User: The target is an HTH-type transcriptional activator from Bacillales, possibly just one domain of it, and the binder is an antibody Fv.

Target: MESSCQVDTALEILVGKWKHKILFQLINHDVMRFNELKRSIPGITQKMLTSQLRELEQNDIIQRQVYPQIPPKVEYSMTPYGESLKPLLDAMHSWGSNHIKHLDQLFPQTNEQ

Starting design: VH: EVKLLESGPGLVAPSESLSITCTISGFDLSLKRMSWIRQPPGKGLEWLGVILSDGDTDFNSLFKSRLSITRDNSKSQVFLEMDSLQTDDTAMYYCAKVKHPRGMDYWGQGTSVTVSS VL: EIVMTQSPKFMSTSIGDRVNITCKATQNIKKYLTWYQQKPGQSPQALIFLASHRFTGVPARFTGSGSGTDFTLTINNVKSEDLADYFCLQTYSTDQTFGSGTKLEIK

Here is the predicted structure of the unmutated complex.
Amino acid sequence: MESSCQVDTALEILVGKWKHKILFQLINHDVMRFNELKRSIPGITQKMLTSQLRELEQNDIIQRQVYPQIPPKVEYSMTPYGESLKPLLDAMHSWGSNHIKHLDQLFPQTNEQ
Amino acid sequence: EVKLLESGPGLVAPSESLSITCTISGFDLSLKRMSWIRQPPGKGLEWLGVILSDGDTDFNSLFKSRLSITRDNSKSQVFLEMDSLQTDDTAMYYCAKVKHPRGMDYWGQGTSVTVSS
Amino acid sequence: EIVMTQSPKFMSTSIGDRVNITCKATQNIKKYLTWYQQKPGQSPQALIFLASHRFTGVPARFTGSGSGTDFTLTINNVKSEDLADYFCLQTYSTDQTFGSGTKLEIK
């Protein structure tokens, strides 16, 4: 029996510290080299970034272009299919922002008078 | 709305330098790559080069020795400089927003440059 | 250098016709081919990317096909506003190159 809610399928792609950060960078910049991505995501190791990019590529979310030069130049961008995740990522961001505001309203310091 | 506007000298004497400014609105330049392209009268398009968001550049190998591309993100501007102009450098010059590997998705209207004494 | 050769150089057609414009690369560029339209007196506008995907706002009558070295732009149900020059662009290599161009005239 499949999960009755395909939210689990989406979460498998998006769960973790790194994939959403990678996707936001590629959506915002359109295309990035490996070192640009690594610099834009504080704390990610080269090994972790490589692993995360491979998973996203295997799921057809991002594409990798290799230029034949020395050293090889490699660039990453969203696939047309991967861009279909943008509304979802934007909605998650908006909800998270609203949630922070909601908690600030519940726990302000102004009601103690 | 995305808008790109080139501003250049119009007329340049042979052997002198060209300076063109591309002014951008409608997106955050600091996040994007920009390219320069030219079109000689009655001819096809020639890709000149690209500047990446971090300021790194790649140039068409035929023009590399004469070209400089720079950016000022705070002014939303990108600059093309070309040295040692000759009459065959007469063209319409365009800046364009890059969405690589998809090419240039937005183009300016272009600025005409004539190289003549 | 990757040379992009377009054919035909010139085509005259009637409103409602179907038109095929081809672009051939001197080496395998996989799917990294973009099509542009340039109407008289205007700058180029993007039509098709990655050989077959339409840019936002491009009418469905424009379709792209091909991979490797041979690519085709098809315009179905040609309209008067389709009078333009058409260019391909390879984005496979660092030195990007445009095709030689195809001039489409109506009638």
């Amino acid at each position: 029996m499949e999960s009755s809610c395909q939210v689990d399928t989406a979460l498998e792609i998006l769960v973790g510290k790194w994939k959403h950060k990678i996707l936001f960078q590629l959506i915002n910049h359109d295309v990035m080299r490996f070192n640009e991505l690594k610099r834009s995501i504080p704390g990610i190791t080269q090994k972790m970034l490589t692993s995360q990019l491979r998973e996203l590529e295997q799921n057809d979310i991002i594409q990798r272009q290799v230029y034949p030069q020395i050293p090889p130049k490699v660039e990453y961008s969203m696939t047309p299919y991967g861009e279909s995740l943008k509304p979802l990522l934007d909605a998650m961001h908006s909800w998270g922002s609203n949630h922070i505001k909601h908690l600030d309203q519940l726990f302000p310091q102004t009601n103690e008078q | 709305e995305v808008k790109l506007l080139e501003s250049g000298p119009g007329l340049v004497a042979p052997s002198e330098s060209l300076s063109i400014t591309c002014t951008i609105s409608g997106f955050d330049l600091s996040l994007k790559r920009m390219s320069w392209i030219r079109q000689p009268p009655g001819k096809g398009l020639e890709w000149l080069g690209v500047i990446l968001s971090d300021g790194d550049t790649d140039f068409n190998s035929l023009f590399k020795s004469r070209l400089s591309i720079t950016r000022d993100n705070s002014k939303s501007q990108v600059f093309l400089e070309m040295d040692s102009l000759q009459t065959d450098d007469t063209a319409m010059y365009y800046c364009a927003k890059v969405k690589h590997p998809r090419g240039m998705d937005y183009w300016g209207q272009g600025t005409s440059v004539t190289v003549s004494s | 250098e990757i040379v992009m050769t377009q054919s035909p150089k010139f085509m005259s057609t009637s409103i409602g016709d179907r038109v095929n414009i081809t672009c051939k690369a001197t080496q395998n560029i996989k799917k990294y081919l973009t099509w542009y339209q340039q109407k008289p007196g205007q700058s180029p506008q993007a039509l098709i990317f990655l050989a077959s995907h339409r840019f936002t706002g491009v009418p469905a009558r424009f379709t792209g096909s091909g991979s490797g070295t041979d690519f085709t732009l098809t315009i179905n149900n040609v309209k008067s506003e389709d009078l333009a020059d058409y260019f391909c662009l390879q984005t496979y290599s660092t030195d990007q190159t445009f095709g030689s161009g195809t001039k489409l005239e109506i009638k």

How does the antibody sit on it?

Expert: Each effect described here rests on a computer's assessment of a modelled interface, so structures and outcomes alike are computed rather than measured. Numbering is sequential along each chain.

Heavy Lys32, Lys97 and Lys99 form salt bridges with the target's loop residue Asp30, and heavy Lys99 and Arg102 reach its helical Glu83. Heavy Asp56 and Asp58 pair with target Arg33, and Asp58 also with target Lys73. The light chain covers target Pro80 and hydrogen-bonds to target Gln65. This design is the baseline until a change improves on it.

User: The first trial is light F49W. What does it do?

Expert: Light Phe49, a framework residue, rests against target Pro80. Enlarging it is predicted to be harmless, with no real gain. Tryptophan keeps that contact and reaches target Glu83, while heavy His100 loses its hydrogen bonds to target Gln65 and Tyr67. Gains and losses may cancel, and the baseline stays.

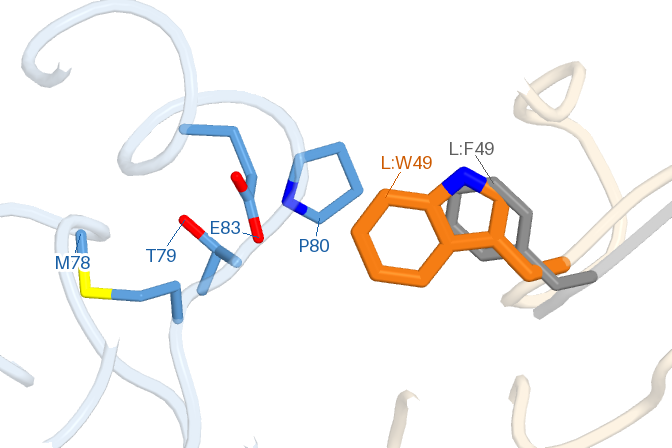
Light F49W near target Pro80 and Glu83, with the old side chain gray, the new one orange and target residues blue. The close-ups each come from a single predicted structure, whose polar contacts are dashed; the text counts only contacts that most of the models share.

User: And light F49P, at the same spot?

Expert: Giving up the phenyl ring on target Pro80 leaves predicted binding about the same. Proline makes no lasting target contact, and heavy Arg102 loses its hydrogen bond to the backbone of target Met78. The ring seems dispensable, though the change is not kept.

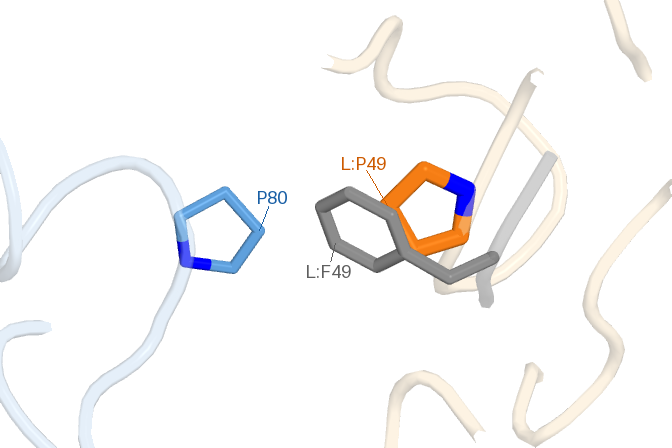
Light F49P and target Pro80.

User: What about heavy R102Y?

Expert: In CDR-H3, Arg102 bonds to the backbone of target Met78 and pairs with target Glu83. The calculation neither favors nor disfavors the change. Tyrosine keeps the backbone bond without the salt bridge, so the charge appears optional, perhaps because heavy Lys99 also serves Glu83. Arginine stays.

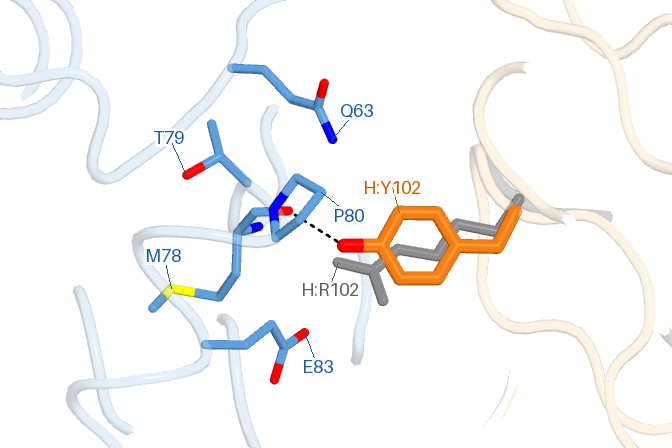
Heavy R102Y near target Met78 and Glu83.

User: Light Leu50, in CDR-L2, also leans on target Pro80. How does L50F fare?

Expert: It is computed to be neutral and is set aside. Phenylalanine adds packing against target Gln63, but heavy His100 loses contact with target Val31 and its bond to target Gln65. The added surface seems to bring no net benefit.

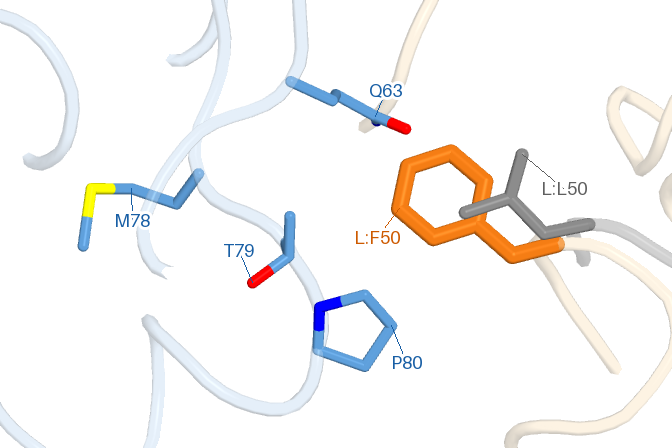
Light L50F near target Gln63 and Pro80.

User: What happens with heavy L52E?

Expert: Leu52, in CDR-H2, lies against target Arg33. With glutamate, the design is predicted to bind more tightly, and it becomes the baseline. Glu52 forms salt bridges with target Arg33 and Lys73, while heavy Asp58 gives up its own bridge to Arg33. An acid between two basic side chains probably suits this patch better than a hydrocarbon, even with target Glu75 close by.

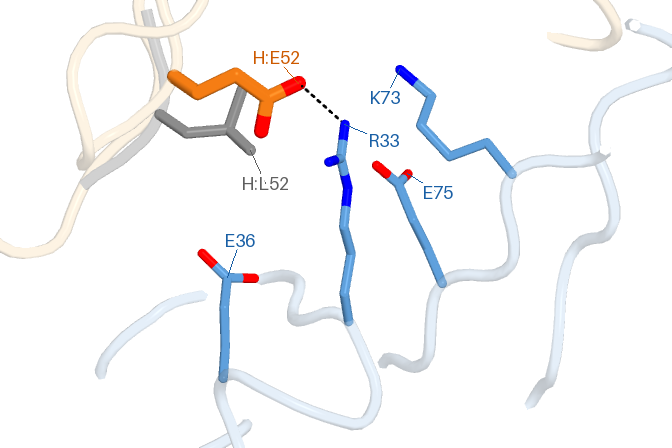
Heavy L52E among target Arg33, Glu36, Lys73 and Glu75.

User: And heavy R33Y on that baseline?

Expert: Heavy Arg33, in CDR-H1, packs against target Val31 and pairs with target Glu75. The change is predicted to improve binding and is carried forward. Tyrosine keeps the Val31 contact and hydrogen-bonds to target Glu36, as heavy Ser53 now does too. A neutral ring with a polar tip may fit better than a positive charge so near the target's own Arg33.

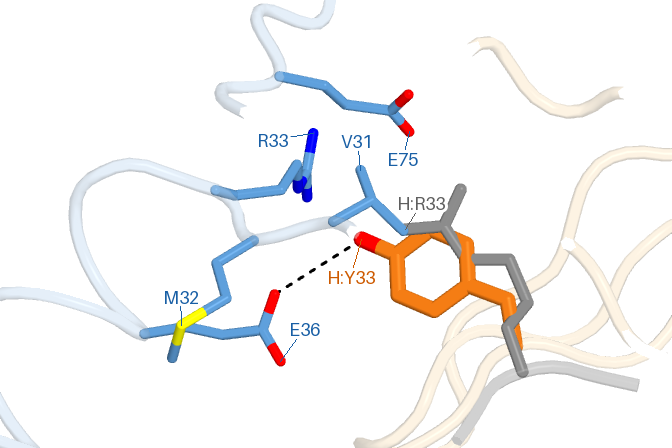
Heavy R33Y near target Val31, Arg33, Glu36 and Glu75.

User: Heavy Val98, in CDR-H3, only grazes target Asp30. Does V98N matter?

Expert: It is predicted to be harmful, so valine stays. Asparagine has no consistent target contact, while heavy His100 and light Thr94 gain contacts with target Tyr67. These contacts don't explain the loss; valine may help shape the loop.

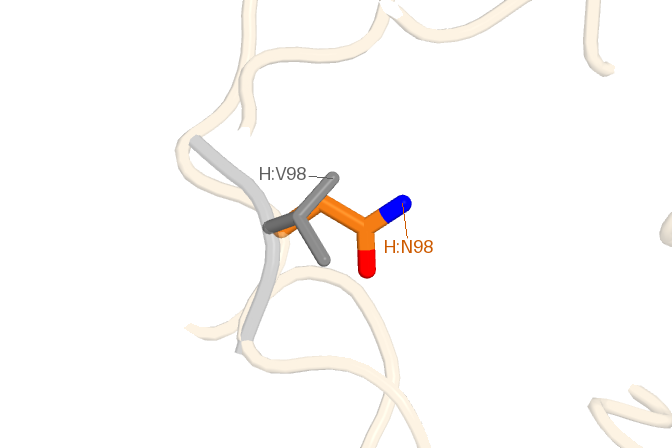
Heavy V98N, with no target residue near enough to be drawn.

User: What does heavy D58E do?

Expert: Asp58, in CDR-H2, packs against target Lys73 and forms a salt bridge with it. The longer acid is disfavored by the calculation and dropped. Glutamate keeps the bridge and adds a hydrogen bond to target Gln69, but loses the packing. Possibly the shorter, less flexible side chain holds the lysine more snugly.

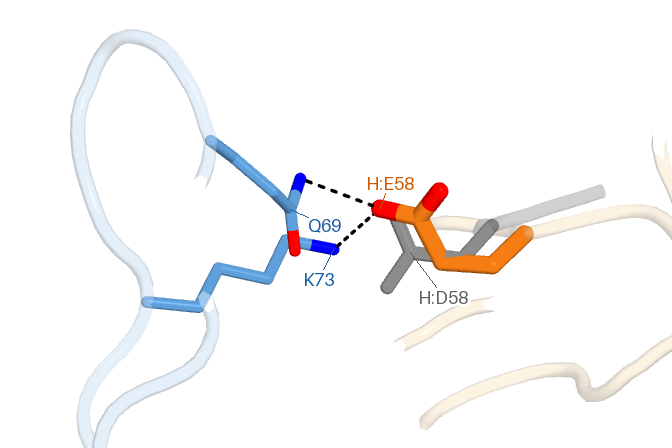
Heavy D58E near target Gln69 and Lys73.

User: Back at light Leu50, against target Pro80, how about L50Y?

Expert: Predicted binding is essentially unchanged, and leucine remains. Tyrosine simply takes over the Pro80 contact. Leucine and both aromatic replacements seem to cover that proline adequately.

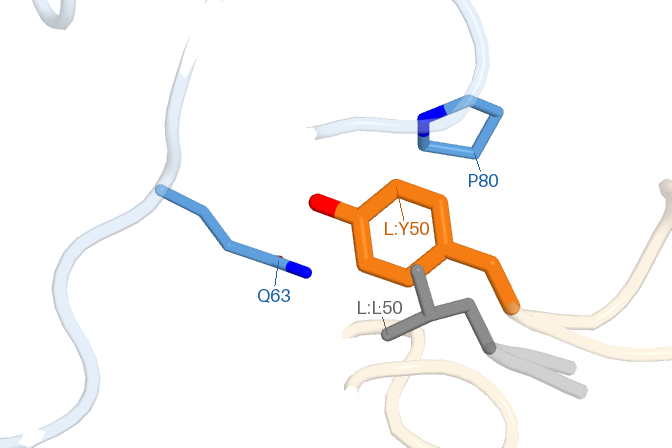
Light L50Y near target Gln63 and Pro80.

User: And light H53T?

Expert: His53, in CDR-L2, is another residue touching target Pro80. The change is predicted to be harmless but no help, so the baseline holds. The smaller threonine still reaches the proline, suggesting that this contact needs no ring.

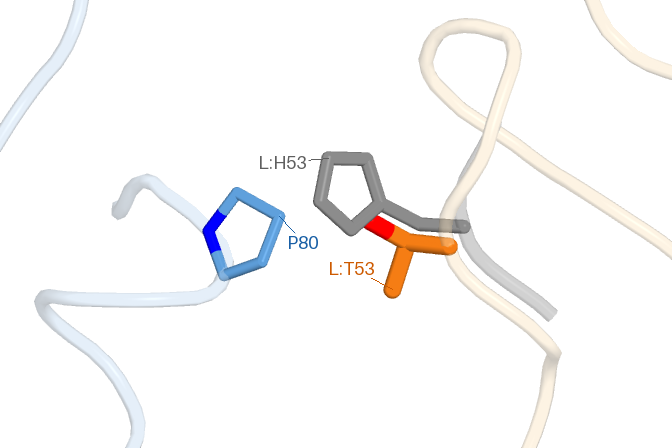
Light H53T beside target Pro80.

User: Heavy Tyr33 packs against target Val31 and bonds to target Glu36. What does Y33I do?

Expert: That design is predicted to bind far more weakly. Isoleucine only brushes Val31 and cannot hydrogen-bond to Glu36. Heavy Ser53 also loses its bond to Glu36, and heavy Asp58 its bridge to target Lys73. Tyrosine may therefore steady its neighbors as well as make contacts of its own.

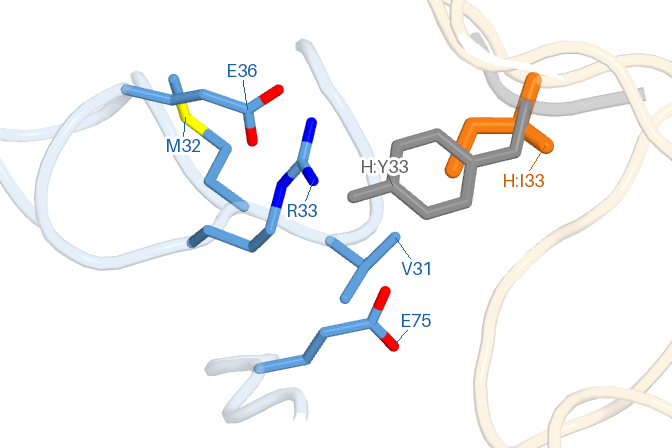
Heavy Y33I near target Val31 and Glu36.

User: What if the same tyrosine becomes another ring, in heavy Y33H?

Expert: This is computed to be unfavorable, though less so than isoleucine. Histidine preserves the packing on target Val31 but lacks the bond to target Glu36. A flat ring seems to do part of the job, while probably being too short for the rest.

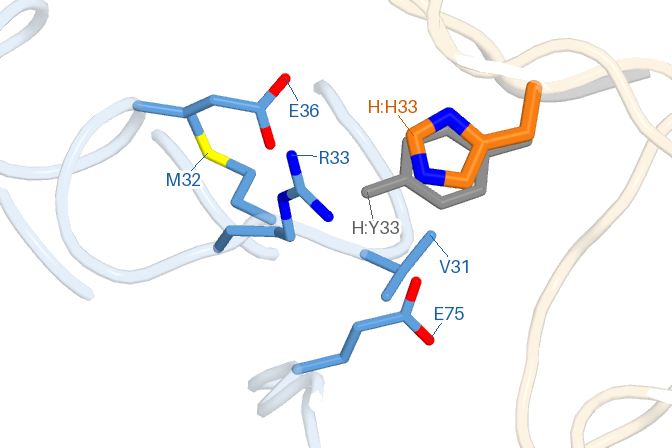
Heavy Y33H beside target Val31 and Glu36.

User: And heavy Y33L?

Expert: Putting leucine in place of the tyrosine that touches target Val31 and Glu36 is predicted to impair binding severely. The complex has no reliable modelled arrangement, so new contacts cannot be described. Together with isoleucine, this suggests that hydrophobicity alone is insufficient.

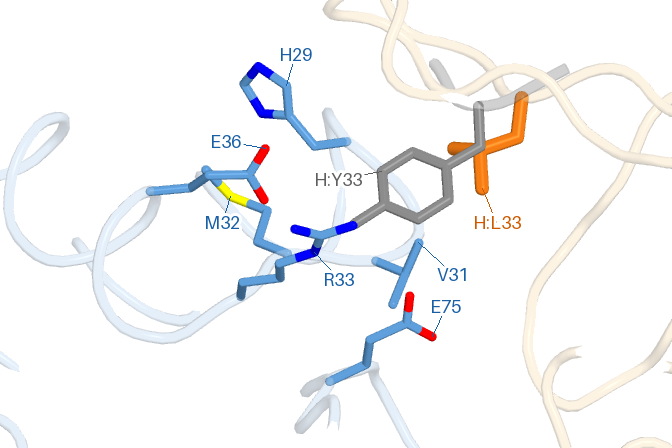
Heavy Y33L with target Val31 and Glu36.

User: How about a polar residue there, heavy Y33N?

Expert: The calculation strongly disfavors this replacement for tyrosine too. Again the antibody's placement is too uncertain to read contacts from. Asparagine can donate hydrogen bonds, but presumably lacks the size to span target Val31 and Glu36. Tyr33 stays in the baseline.

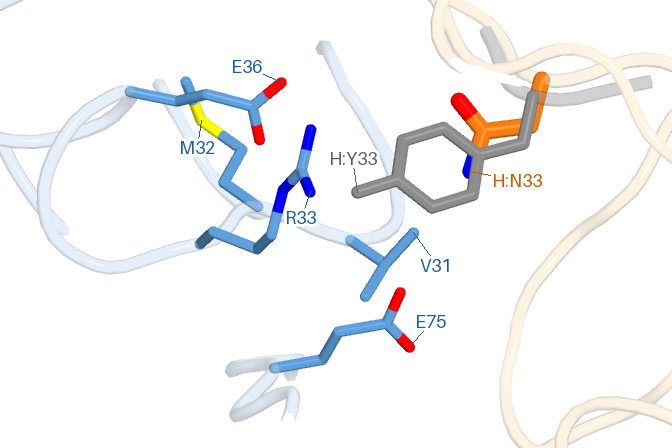
Heavy Y33N near target Val31 and Glu36.

User: What comes of heavy L31K?

Expert: Leu31, in CDR-H1, packs against target Asn28 and His29 at a helix end, and its backbone bonds to His29. The change is predicted to be helpful and joins the baseline. Lysine keeps only the His29 packing, while heavy His100 gains hydrogen bonds to target Tyr67 and Glu75. Lysine forms no salt bridge, so the benefit may be indirect, through a slightly different seating of the antibody.

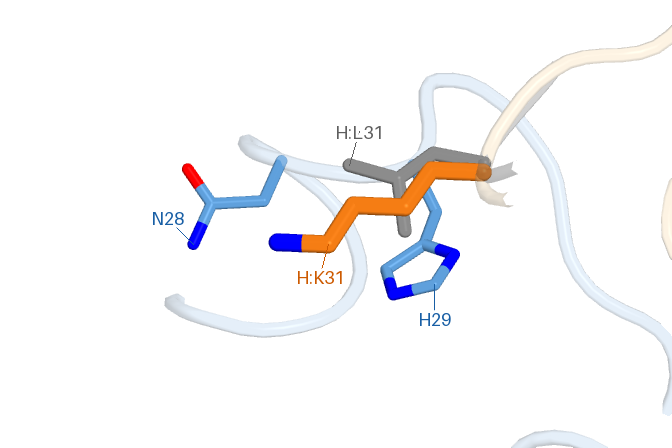
Heavy L31K near target Asn28 and His29.

User: Heavy Ser53, in CDR-H2, hydrogen-bonds to target Glu36. What does S53P do?

Expert: It makes little predicted difference and is not adopted. Proline hardly reaches Glu36. Heavy Tyr33 gains a bond to target Glu75, while heavy His100 loses its bonds to target Tyr67 and Glu75. The polar network seems able to rearrange without the serine.

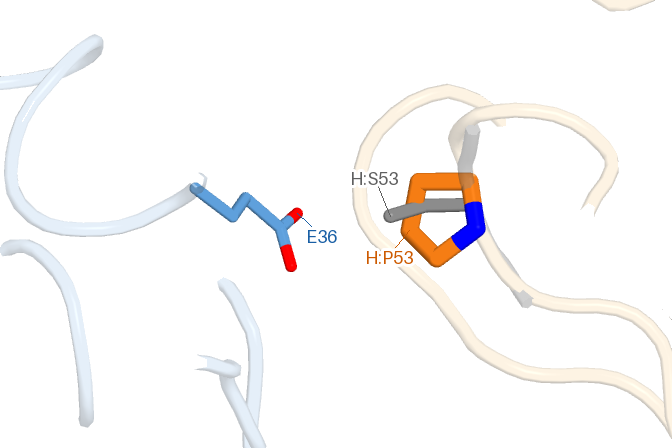
Heavy S53P beside target Glu36.

User: What about returning to arginine with heavy Y33R?

Expert: Giving up tyrosine's hold on target Val31 and Glu36 is computed to be highly unfavorable on this baseline. Arginine packs against Val31 and pairs with target Glu75, but sits near the like-charged target Arg33. Heavy Ser53 loses its bond to Glu36, and heavy His100 its bonds to target Tyr67 and Glu75. One salt bridge apparently cannot repay all that, so tyrosine is retained.

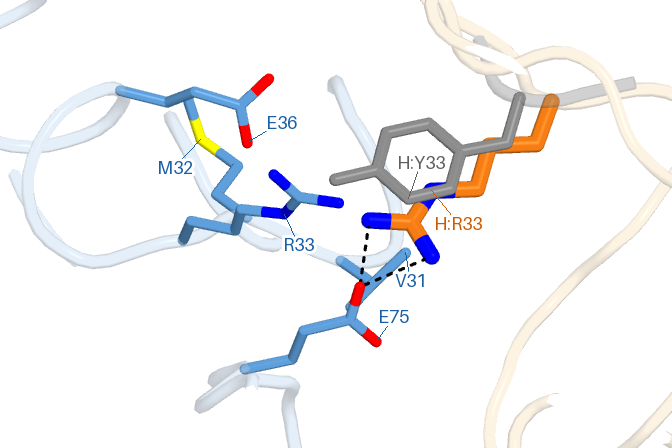
Heavy Y33R among target Val31, Arg33, Glu36 and Glu75.

User: And heavy H100Y?

Expert: His100, in CDR-H3, packs against target Val31 and Glu75 and hydrogen-bonds to target Tyr67 and Glu75. The change is predicted to impair binding and is left out. Tyrosine turns to target Glu83 instead, and heavy Arg102 loses its links to target Met78 and Glu83. The larger ring probably doesn't fit histidine's place and rearranges the loop.

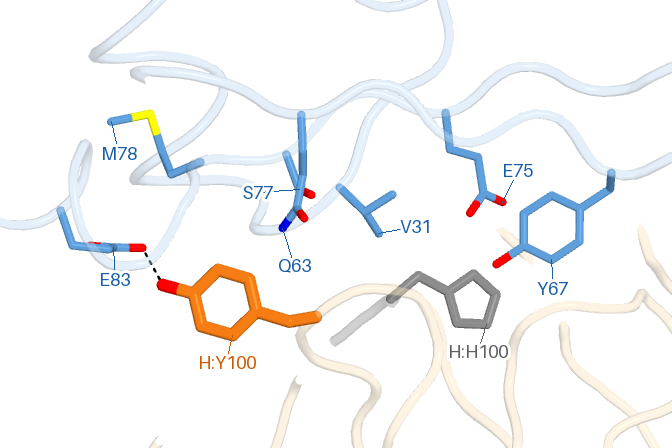
Heavy H100Y near target Val31, Tyr67, Glu75 and Glu83.

User: Which design comes out best overall?

Expert: The one carrying heavy L52E, R33Y and L31K, with the light chain unchanged. It is predicted to bind far more tightly than the starting design, although its modelled interface is only moderately confident.

Final design: VH: EVKLLESGPGLVAPSESLSITCTISGFDLSKKYMSWIRQPPGKGLEWLGVIESDGDTDFNSLFKSRLSITRDNSKSQVFLEMDSLQTDDTAMYYCAKVKHPRGMDYWGQGTSVTVSS VL: EIVMTQSPKFMSTSIGDRVNITCKATQNIKKYLTWYQQKPGQSPQALIFLASHRFTGVPARFTGSGSGTDFTLTINNVKSEDLADYFCLQTYSTDQTFGSGTKLEIK

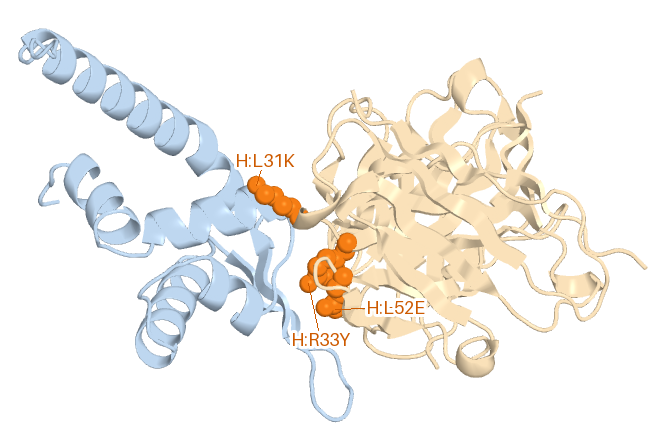
The final complex, with the target pale blue, the binder pale orange and side chains that differ from the start as orange spheres.

User: So what does this target want from a binder?

Expert: The predictions favor a heavy chain that matches the mixed surface around target Val31, Arg33, Glu36, Lys73 and Glu75. Above all they favor tyrosine at heavy 33, with its ring on Val31 and its hydroxyl toward Glu36. Glutamate at heavy 52 suits the target's Arg33 and Lys73, and the shorter aspartate is preferred at heavy 58. Lysine at heavy 31, valine at heavy 98 and histidine at heavy 100 complete the favored set. Heavy Lys32, Lys97 and Lys99 still surround target Asp30, though no trial tests them.

Light 49, 50 and 53, around target Pro80, tolerate the changes tried without predicted gain, as do heavy 53 and 102. The predictions argue against aliphatic, small polar or positively charged residues at heavy 33, with histidine a milder loss, and against asparagine at heavy 98, glutamate at heavy 58 and tyrosine at heavy 100.